Scientist: The target is a VapC family toxin from a Rhizobiaceae type II toxin-antitoxin system: MWSVPLFSREHTSMVVGYILDTCVLSETSRVRPHPDVIRFMETASNLFIPAAAIMEFQQGITQLCSRDPVKAVQLTRWYQNLMTLGMPILETGKEVAEAWGTLAADPKLRNLIVSHPGAKRLRHGQDLHVAAAALVHRTPIATFNTRDFLLIHSCYPLPGIYNPQTDTWHTTNPHEASLEKIGAN

The starting binder is a nanobody: QVQLVESGGALVQPGGSLRLSCAASGFTVRDNTVRWYRQAPGKEREWVAGIGSGSGLTSYEDSVEGRFTISRDDARNTVYLQMNSLKPEDTAVYYCTKWGRDPETGFLAFYWGQGTQVTVSS

The two are predicted to dock like this:
């Protein structure tokens, strides 16, 4: 269930499925998406949209409106279609907000929020928000940006980090733990 | 073309049972995850159950686990939702879905069936 204390873990059961990072969801908007990502979306048992990804979509579309309005309209249509599909959305409720605040306050994770002086681009800060949802909902993250989530994982163990482009778990596979005896070594 | 056709919805008493069917064409249910969603009046669609490709790993929304069973028949290219111990809150239009490419936009999206109405009332 969803009421597990943030940093006190009794590792009972994990939710079967994946929280989709923004980059994975955005792949569905491409004319020629990566074939392994298509297969992942077609074959995974359950997929969740975190509220963090919705924030990033709205931010990106809004920023694009003045630079490339034609593409902004295309992405708006894609986004509206995505929202009408009824795919489960993981809201940022009190527990997720509390977990997010805890992660954001940790000095070891500062570079995920604030760009260092030499950086050309600001960090989004939504990786911590996605991670907070994963901790609260006990559900692994599907992402192409595994480096940032591995840093978070080193401080606050995540339920799992999976890259569908490479079909690679960067942590222990939480679904395989229940299937360990079937033939895995 | 990809099509999903739901059937088996009916009016039933609380505690009753129904089996819904989802006949698929234009793809094989063995090679795709097929999901059941439902939509009650005035509510958003919600996920109910899914059956994965290949080995057929199943998953269920908490409120239906233990009462509903998703299964498939690869030879008939059909997915089933067996619904037992039905409650009034299970009243909804039930849809089966899969991810696929929308031929008009080129985007990956869900293909949806037309839905089948399940009504649980005394």

Where is the site?

Colleague: It spans helical target residues such as Ile38, Met41, Glu42, Trp78 and Leu85, plus neighbouring loops and strands. All structures here are predicted, and the binding outcomes are computed from their interfaces, not measured. Numbering is sequential along each chain. Swaps are always in the binder, and each variant is built on and compared with the best design so far, the reference.

Scientist: What do G52Y, W99L and F110I do?

Colleague: The start has no reliable pose, so the old contacts are unknown. This variant is predicted to bind far better and becomes the reference. Tyr52 in CDR2 rests on target Ser45, while Leu99 and Ile110 in CDR3 meet target Leu85. Smaller hydrophobic side chains may fit there better than aromatics, though no swap is isolated.

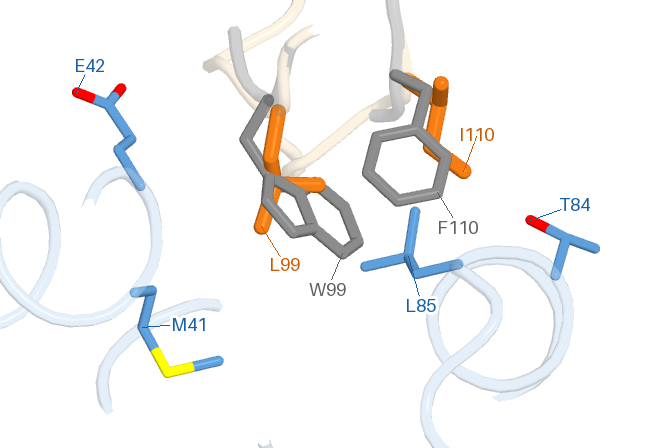
W99L and F110I near target Met41 and Leu85, with the old binder overlaid on the new pose, old side chains gray, new ones orange and target residues blue. Here and below, any dashes link polar atoms that lie close in one sampled model; a bond that most other predictions lack is treated as absent in the text.

Scientist: And Y52L, L57H and L99I?

Colleague: The old residues touch target Ser45, Leu179 and Leu85, respectively. The variant scores far below the reference and cannot be placed reliably. Shape may matter, since even isoleucine branches differently from leucine.

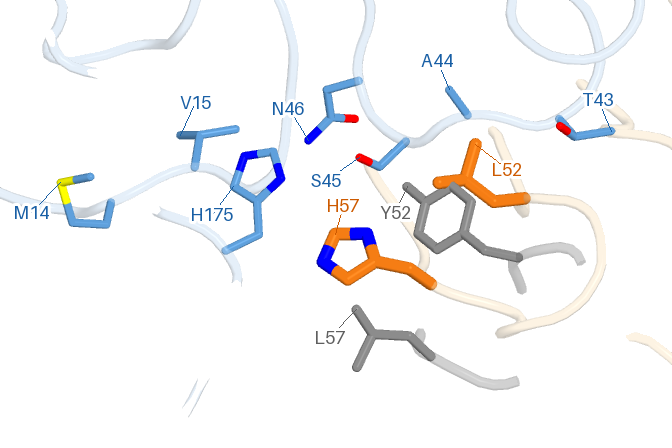
Y52L and L57H near target Val15, Ser45 and Asn46.

Scientist: What about R35L, L57R and L108E?

Colleague: Arg35 in CDR1 hydrogen-bonds to target Ser45's backbone, and Leu57 touches target Leu179. Leu108 in CDR3 lies against target Thr28, Met41 and Leu85, its backbone bonding to target Asn81. This is a much poorer predicted binder, with no dependable pose. Losing a hydrogen bond and putting charge on a largely nonpolar patch are both plausible costs.

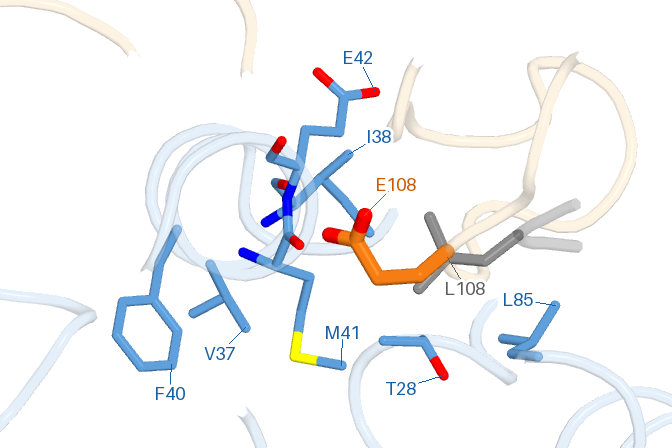
L108E overlaid on the reference pose, near target Thr28, Met41 and Leu85.

Scientist: How do R35K, Y52K and K98N fare?

Colleague: Arg35 and Tyr52 engage target Ser45, and Lys98 grazes target Glu42. The swaps are expected to hurt greatly, leaving the placement uncertain. Lysine keeps arginine's charge but perhaps cannot match its hydrogen-bonding geometry.

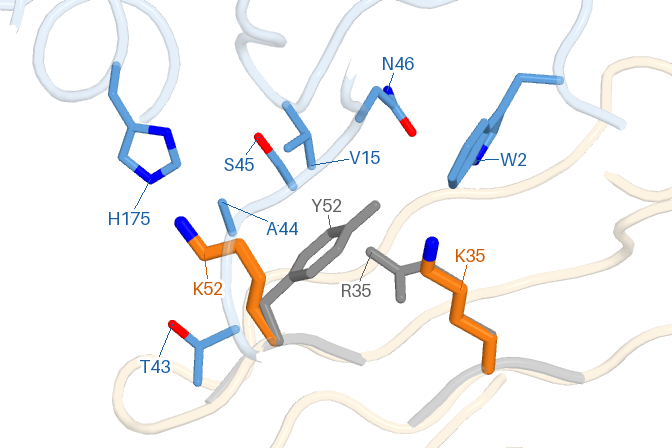
Y52K and R35K overlaid on the reference pose, near target Ala44 and Ser45.

Scientist: And R35L with T58V and S59Y?

Colleague: Beyond Arg35's hydrogen bond, the old contacts are light: Thr58 with target Met14, and Ser59 with target Val15 and Asn46. The variant is predicted to bind far worse, without a settled pose. Removing Arg35 is again a suspect, though never tested alone.

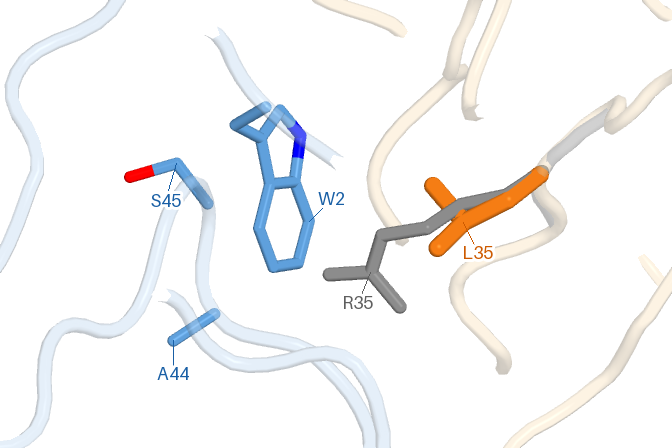
R35L overlaid on the reference pose, near target Trp2, Ala44 and Ser45.

Scientist: What happens with Y52I, R101I and F107W?

Colleague: Tyr52 touches target Ser45; in CDR3, Arg101 touches target Pro33, and Phe107 target Trp78 and Asn81. The variant scores far above the reference and replaces it. Ile52 keeps its partner, Ile101 meets target Ile38, and Trp107 adds target Arg77. Target Glu42 gains a backbone-to-backbone hydrogen bond with binder Thr33 and a salt bridge with binder Lys98. A broader ring and a hydrophobic pairing may together seat CDR3 better.

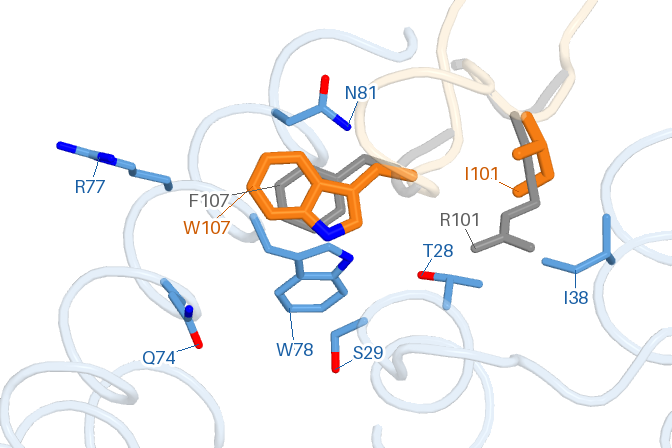
F107W and R101I near target Ile38, Arg77, Trp78 and Asn81.

Scientist: What about W107F and I110G?

Colleague: Trp107 covers target Arg77, Trp78 and Asn81, and Ile110 sits on target Leu85. This is expected to be a much weaker binder. The pose moves, with Phe107 only brushing target Thr28 and Asn81, and Gly110 target Leu85. Both new bonds to target Glu42 go, as does binder Ser53's packing on target Thr43. Shrinking both side chains probably removes too much support.

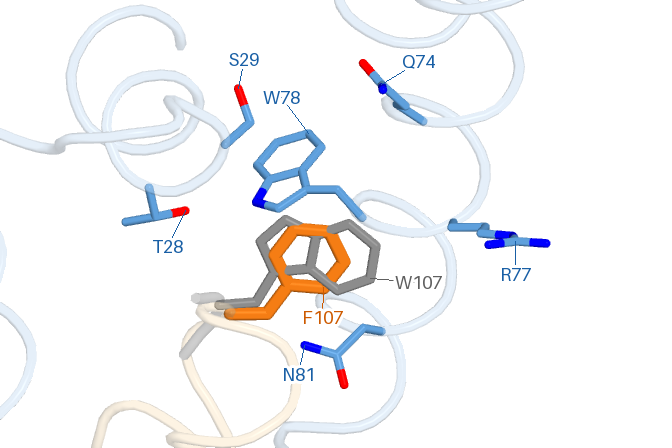
W107F near target Arg77, Trp78 and Asn81.

Scientist: And G56S with I110V?

Colleague: Gly56 in CDR2 has no consistent partner, while Ile110 touches target Leu85. The variant scores below the reference. Ser56 finds no partner, Val110 keeps the contact and binder Leu99 gains target Met41, but binder Asp31 loses its backbone bond to target Arg39. The shorter valine may alter the seating.

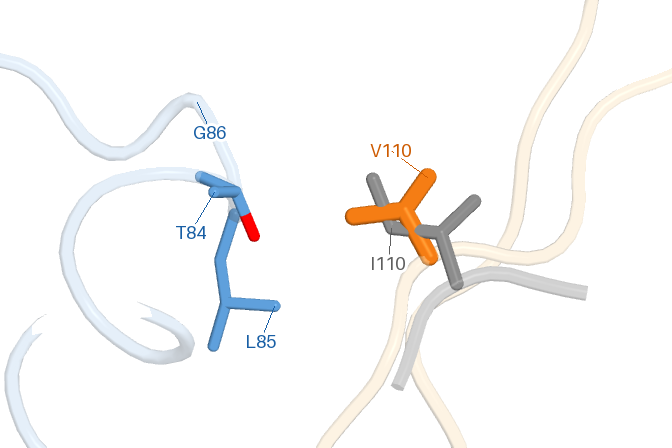
I110V near target Thr84, Leu85 and Gly86.

Scientist: What about S55T and I110G?

Colleague: Ser55 makes no lasting contact, unlike Ile110 on target Leu85. The pair is expected to hurt badly. Thr55 stays unengaged and Gly110 hardly reaches that leucine. The binder shifts, its Asp31 and Thr33 losing hydrogen bonds to target Arg39, Glu42 and Ala44. Lost packing at 110, with nothing to replace it, seems the likelier cause.

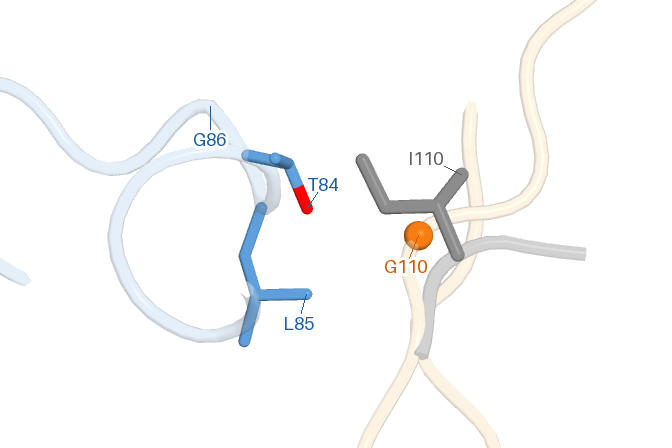
I110G near target Thr84, Leu85 and Gly86.

Scientist: How about S53G and G100A?

Colleague: Ser53 in CDR2 lies against target Thr43 and bonds to its backbone; Gly100 skims target Glu42. The result is a far poorer predicted binder with no trustworthy pose. Glycine lacks serine's hydroxyl, and alanine might crowd or stiffen CDR3.

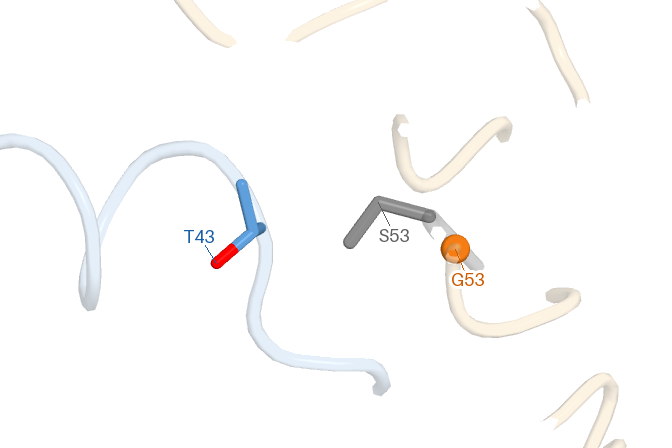
S53G beside target Thr43.

Scientist: And D31H, I101Y and L108K?

Colleague: Asp31's backbone bonds to target Arg39, Ile101 meets target Ile38, and Leu108 covers the patch around target Met41. The variant is predicted to bind much worse, and its position is unresolved. A bulky ring and a charge may both suit these nonpolar contacts poorly.

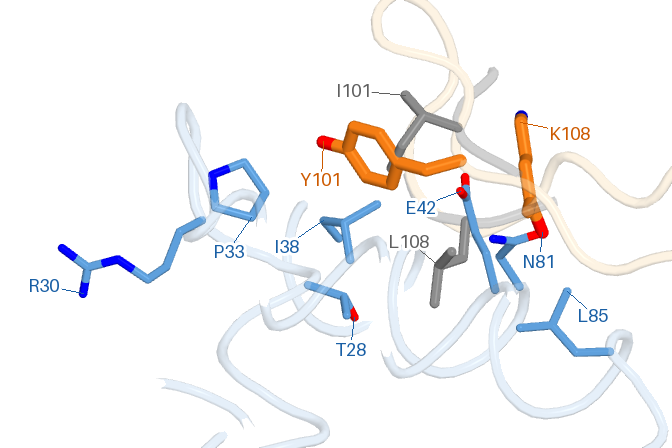
L108K and I101Y near target Thr28, Ile38 and Leu85.

Scientist: What do N32S, L99W and W107F give?

Colleague: Asn32 grazes target Arg39 and Glu42, Leu99 touches target Leu85, and Trp107 lies along the helix bearing target Trp78. This scores far below the reference, with no clear pose. Positions 99 and 107 regain their starting residues, perhaps too large at one and too small at the other.

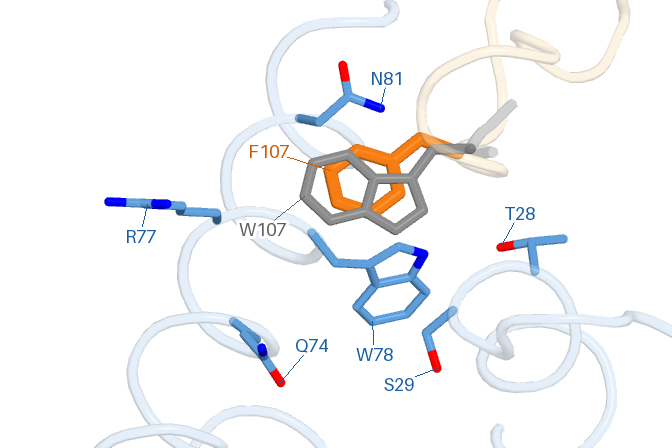
W107F beside target Arg77, Trp78 and Asn81.

Scientist: And I101N with D102N?

Colleague: Ile101 rests on target Ile38, and Asp102 has no regular partner. The variant is expected to be a weaker binder. Asn101 keeps the contact and Asn102 stays free, but binder Leu99 leaves target Leu85. A polar amide is probably a poorer match for target Ile38.

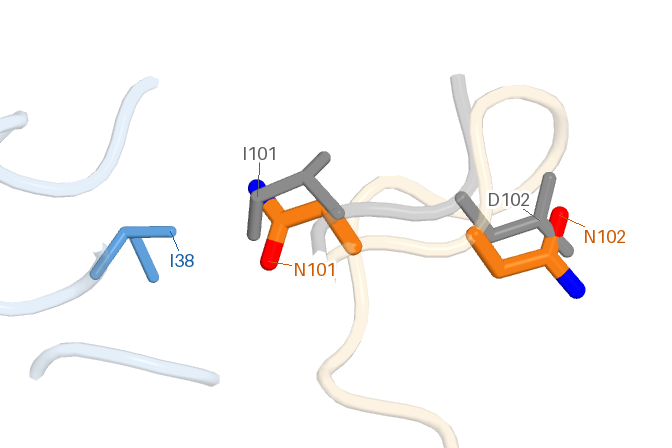
I101N and D102N with target Ile38.

Scientist: What about N32R, G56F and W107T?

Colleague: Asn32 brushes target Arg39 and Glu42, Gly56 has no steady partner, and Trp107 spans target Arg77, Trp78 and Asn81. These swaps are expected to hurt severely, and no reliable pose emerges. Threonine cannot cover what tryptophan does, though added bulk at the other positions could contribute.

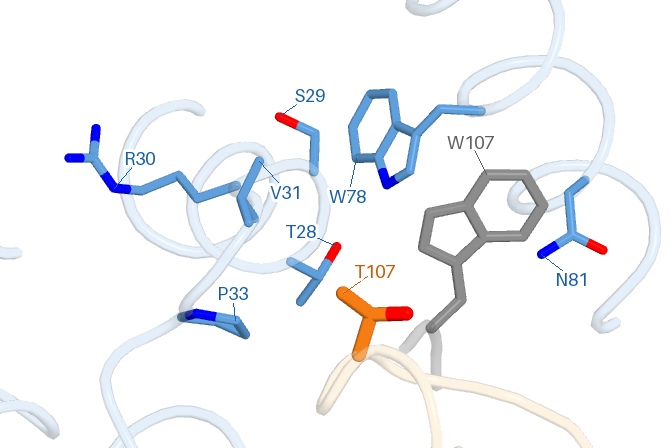
W107T near target Thr28, Trp78 and Asn81.

Scientist: And G56S with L108Y?

Colleague: Only Leu108 has steady contacts, including target Thr28, Met41 and Leu85. The variant is predicted to bind far worse and lacks a convincing pose. The earlier G56S variant retains one, which suggests tyrosine fits this patch badly.

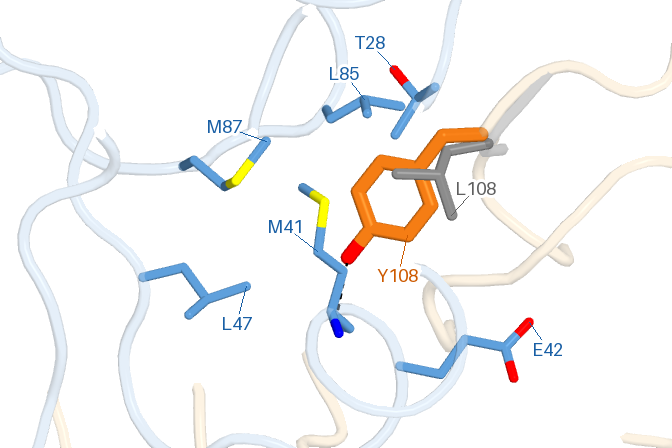
L108Y near target Thr28, Met41 and Leu85.

Scientist: How do I52Q and L108N do?

Colleague: Ile52 touches target Ser45, and Leu108 that same patch. They give a much poorer predicted binder, with its placement in doubt. Asparagine is close to leucine in size, so polarity may be the problem, although Gln52 could share the blame.

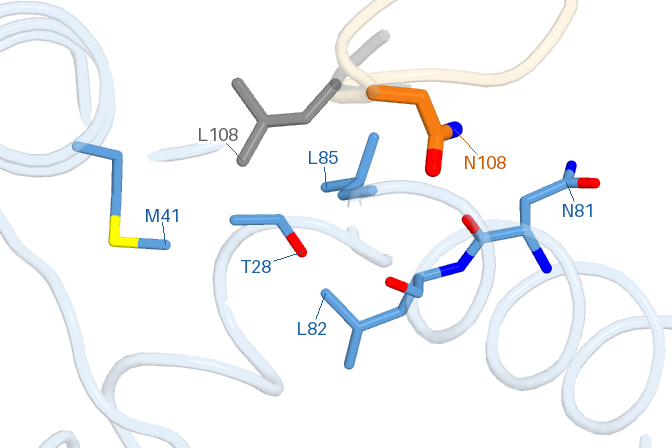
L108N near target Met41, Asn81 and Leu85.

Scientist: What about L99M and I110G?

Colleague: Both old residues rest on target Leu85. The variant is predicted to bind better and becomes the reference. The pose shifts: Met99 reaches target Met41, Glu42 and Met87, while Gly110 skims target Thr84 and Leu85. Binder Arg35 gains a bond to target Met41's backbone, and binder Trp47 engages target Val16 and Ser45, though binder Asp31 and Thr33 lose hydrogen bonds. Since the other I110G variants score far below their reference, flexible methionine probably permits a seating that no longer needs Ile110.

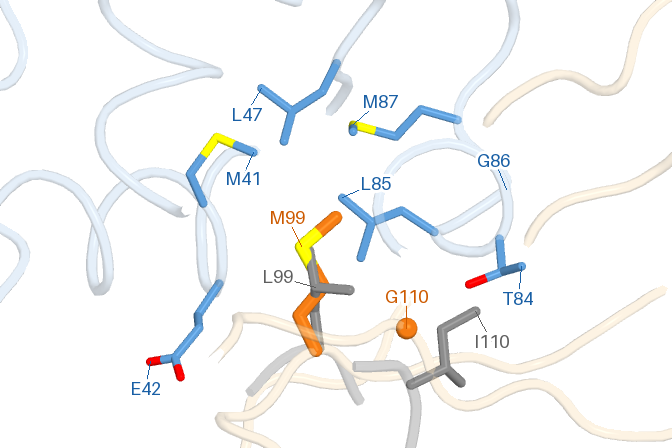
L99M and I110G near target Met41, Glu42, Leu85 and Met87.

Scientist: Which design ranks highest overall?

Colleague: That one, which is predicted to bind far better than the start. It carries G52I, W99M, R101I, F107W and F110G: QVQLVESGGALVQPGGSLRLSCAASGFTVRDNTVRWYRQAPGKEREWVAGIISGSGLTSYEDSVEGRFTISRDDARNTVYLQMNSLKPEDTAVYYCTKMGIDPETGWLAGYWGQGTQVTVSS

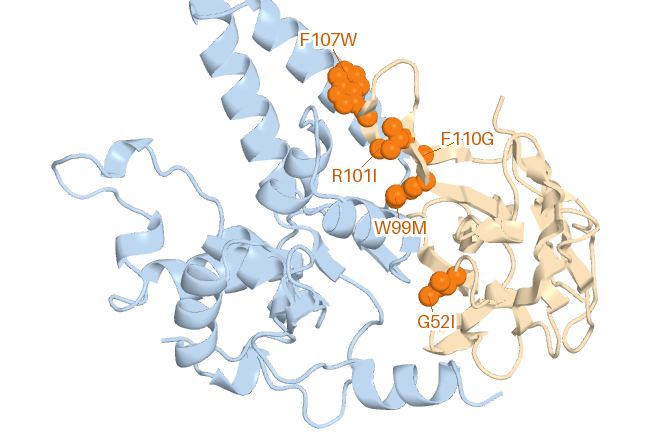
The whole final complex, target pale blue and binder pale orange, with side chains that differ from the start as orange spheres.

Scientist: So what does this target want from a binder?

Colleague: The predictions favor a hydrophobic CDR3 against its helices. That means flexible Met99 at target Met41 and Met87, aliphatic Ile101 on target Ile38, broad Trp107 across target Arg77, Trp78 and Asn81, and Leu108 among target Thr28, Ile38, Met41 and Glu42.

Around these, they favor hydrogen bonds to the target's backbone. Binder Arg35 reaches target Met41, Glu42 and Ala44, while the nanobody framework's Arg45, Trp47 and Trp112 reach target Gly86, Ser45 and Leu85, respectively.

They argue against charged, polar or aromatic residues at 108, smaller ones at 107, replacing Arg35, and glycine at 110 without Met99. Because the swaps always come in groups, each preference remains an inference.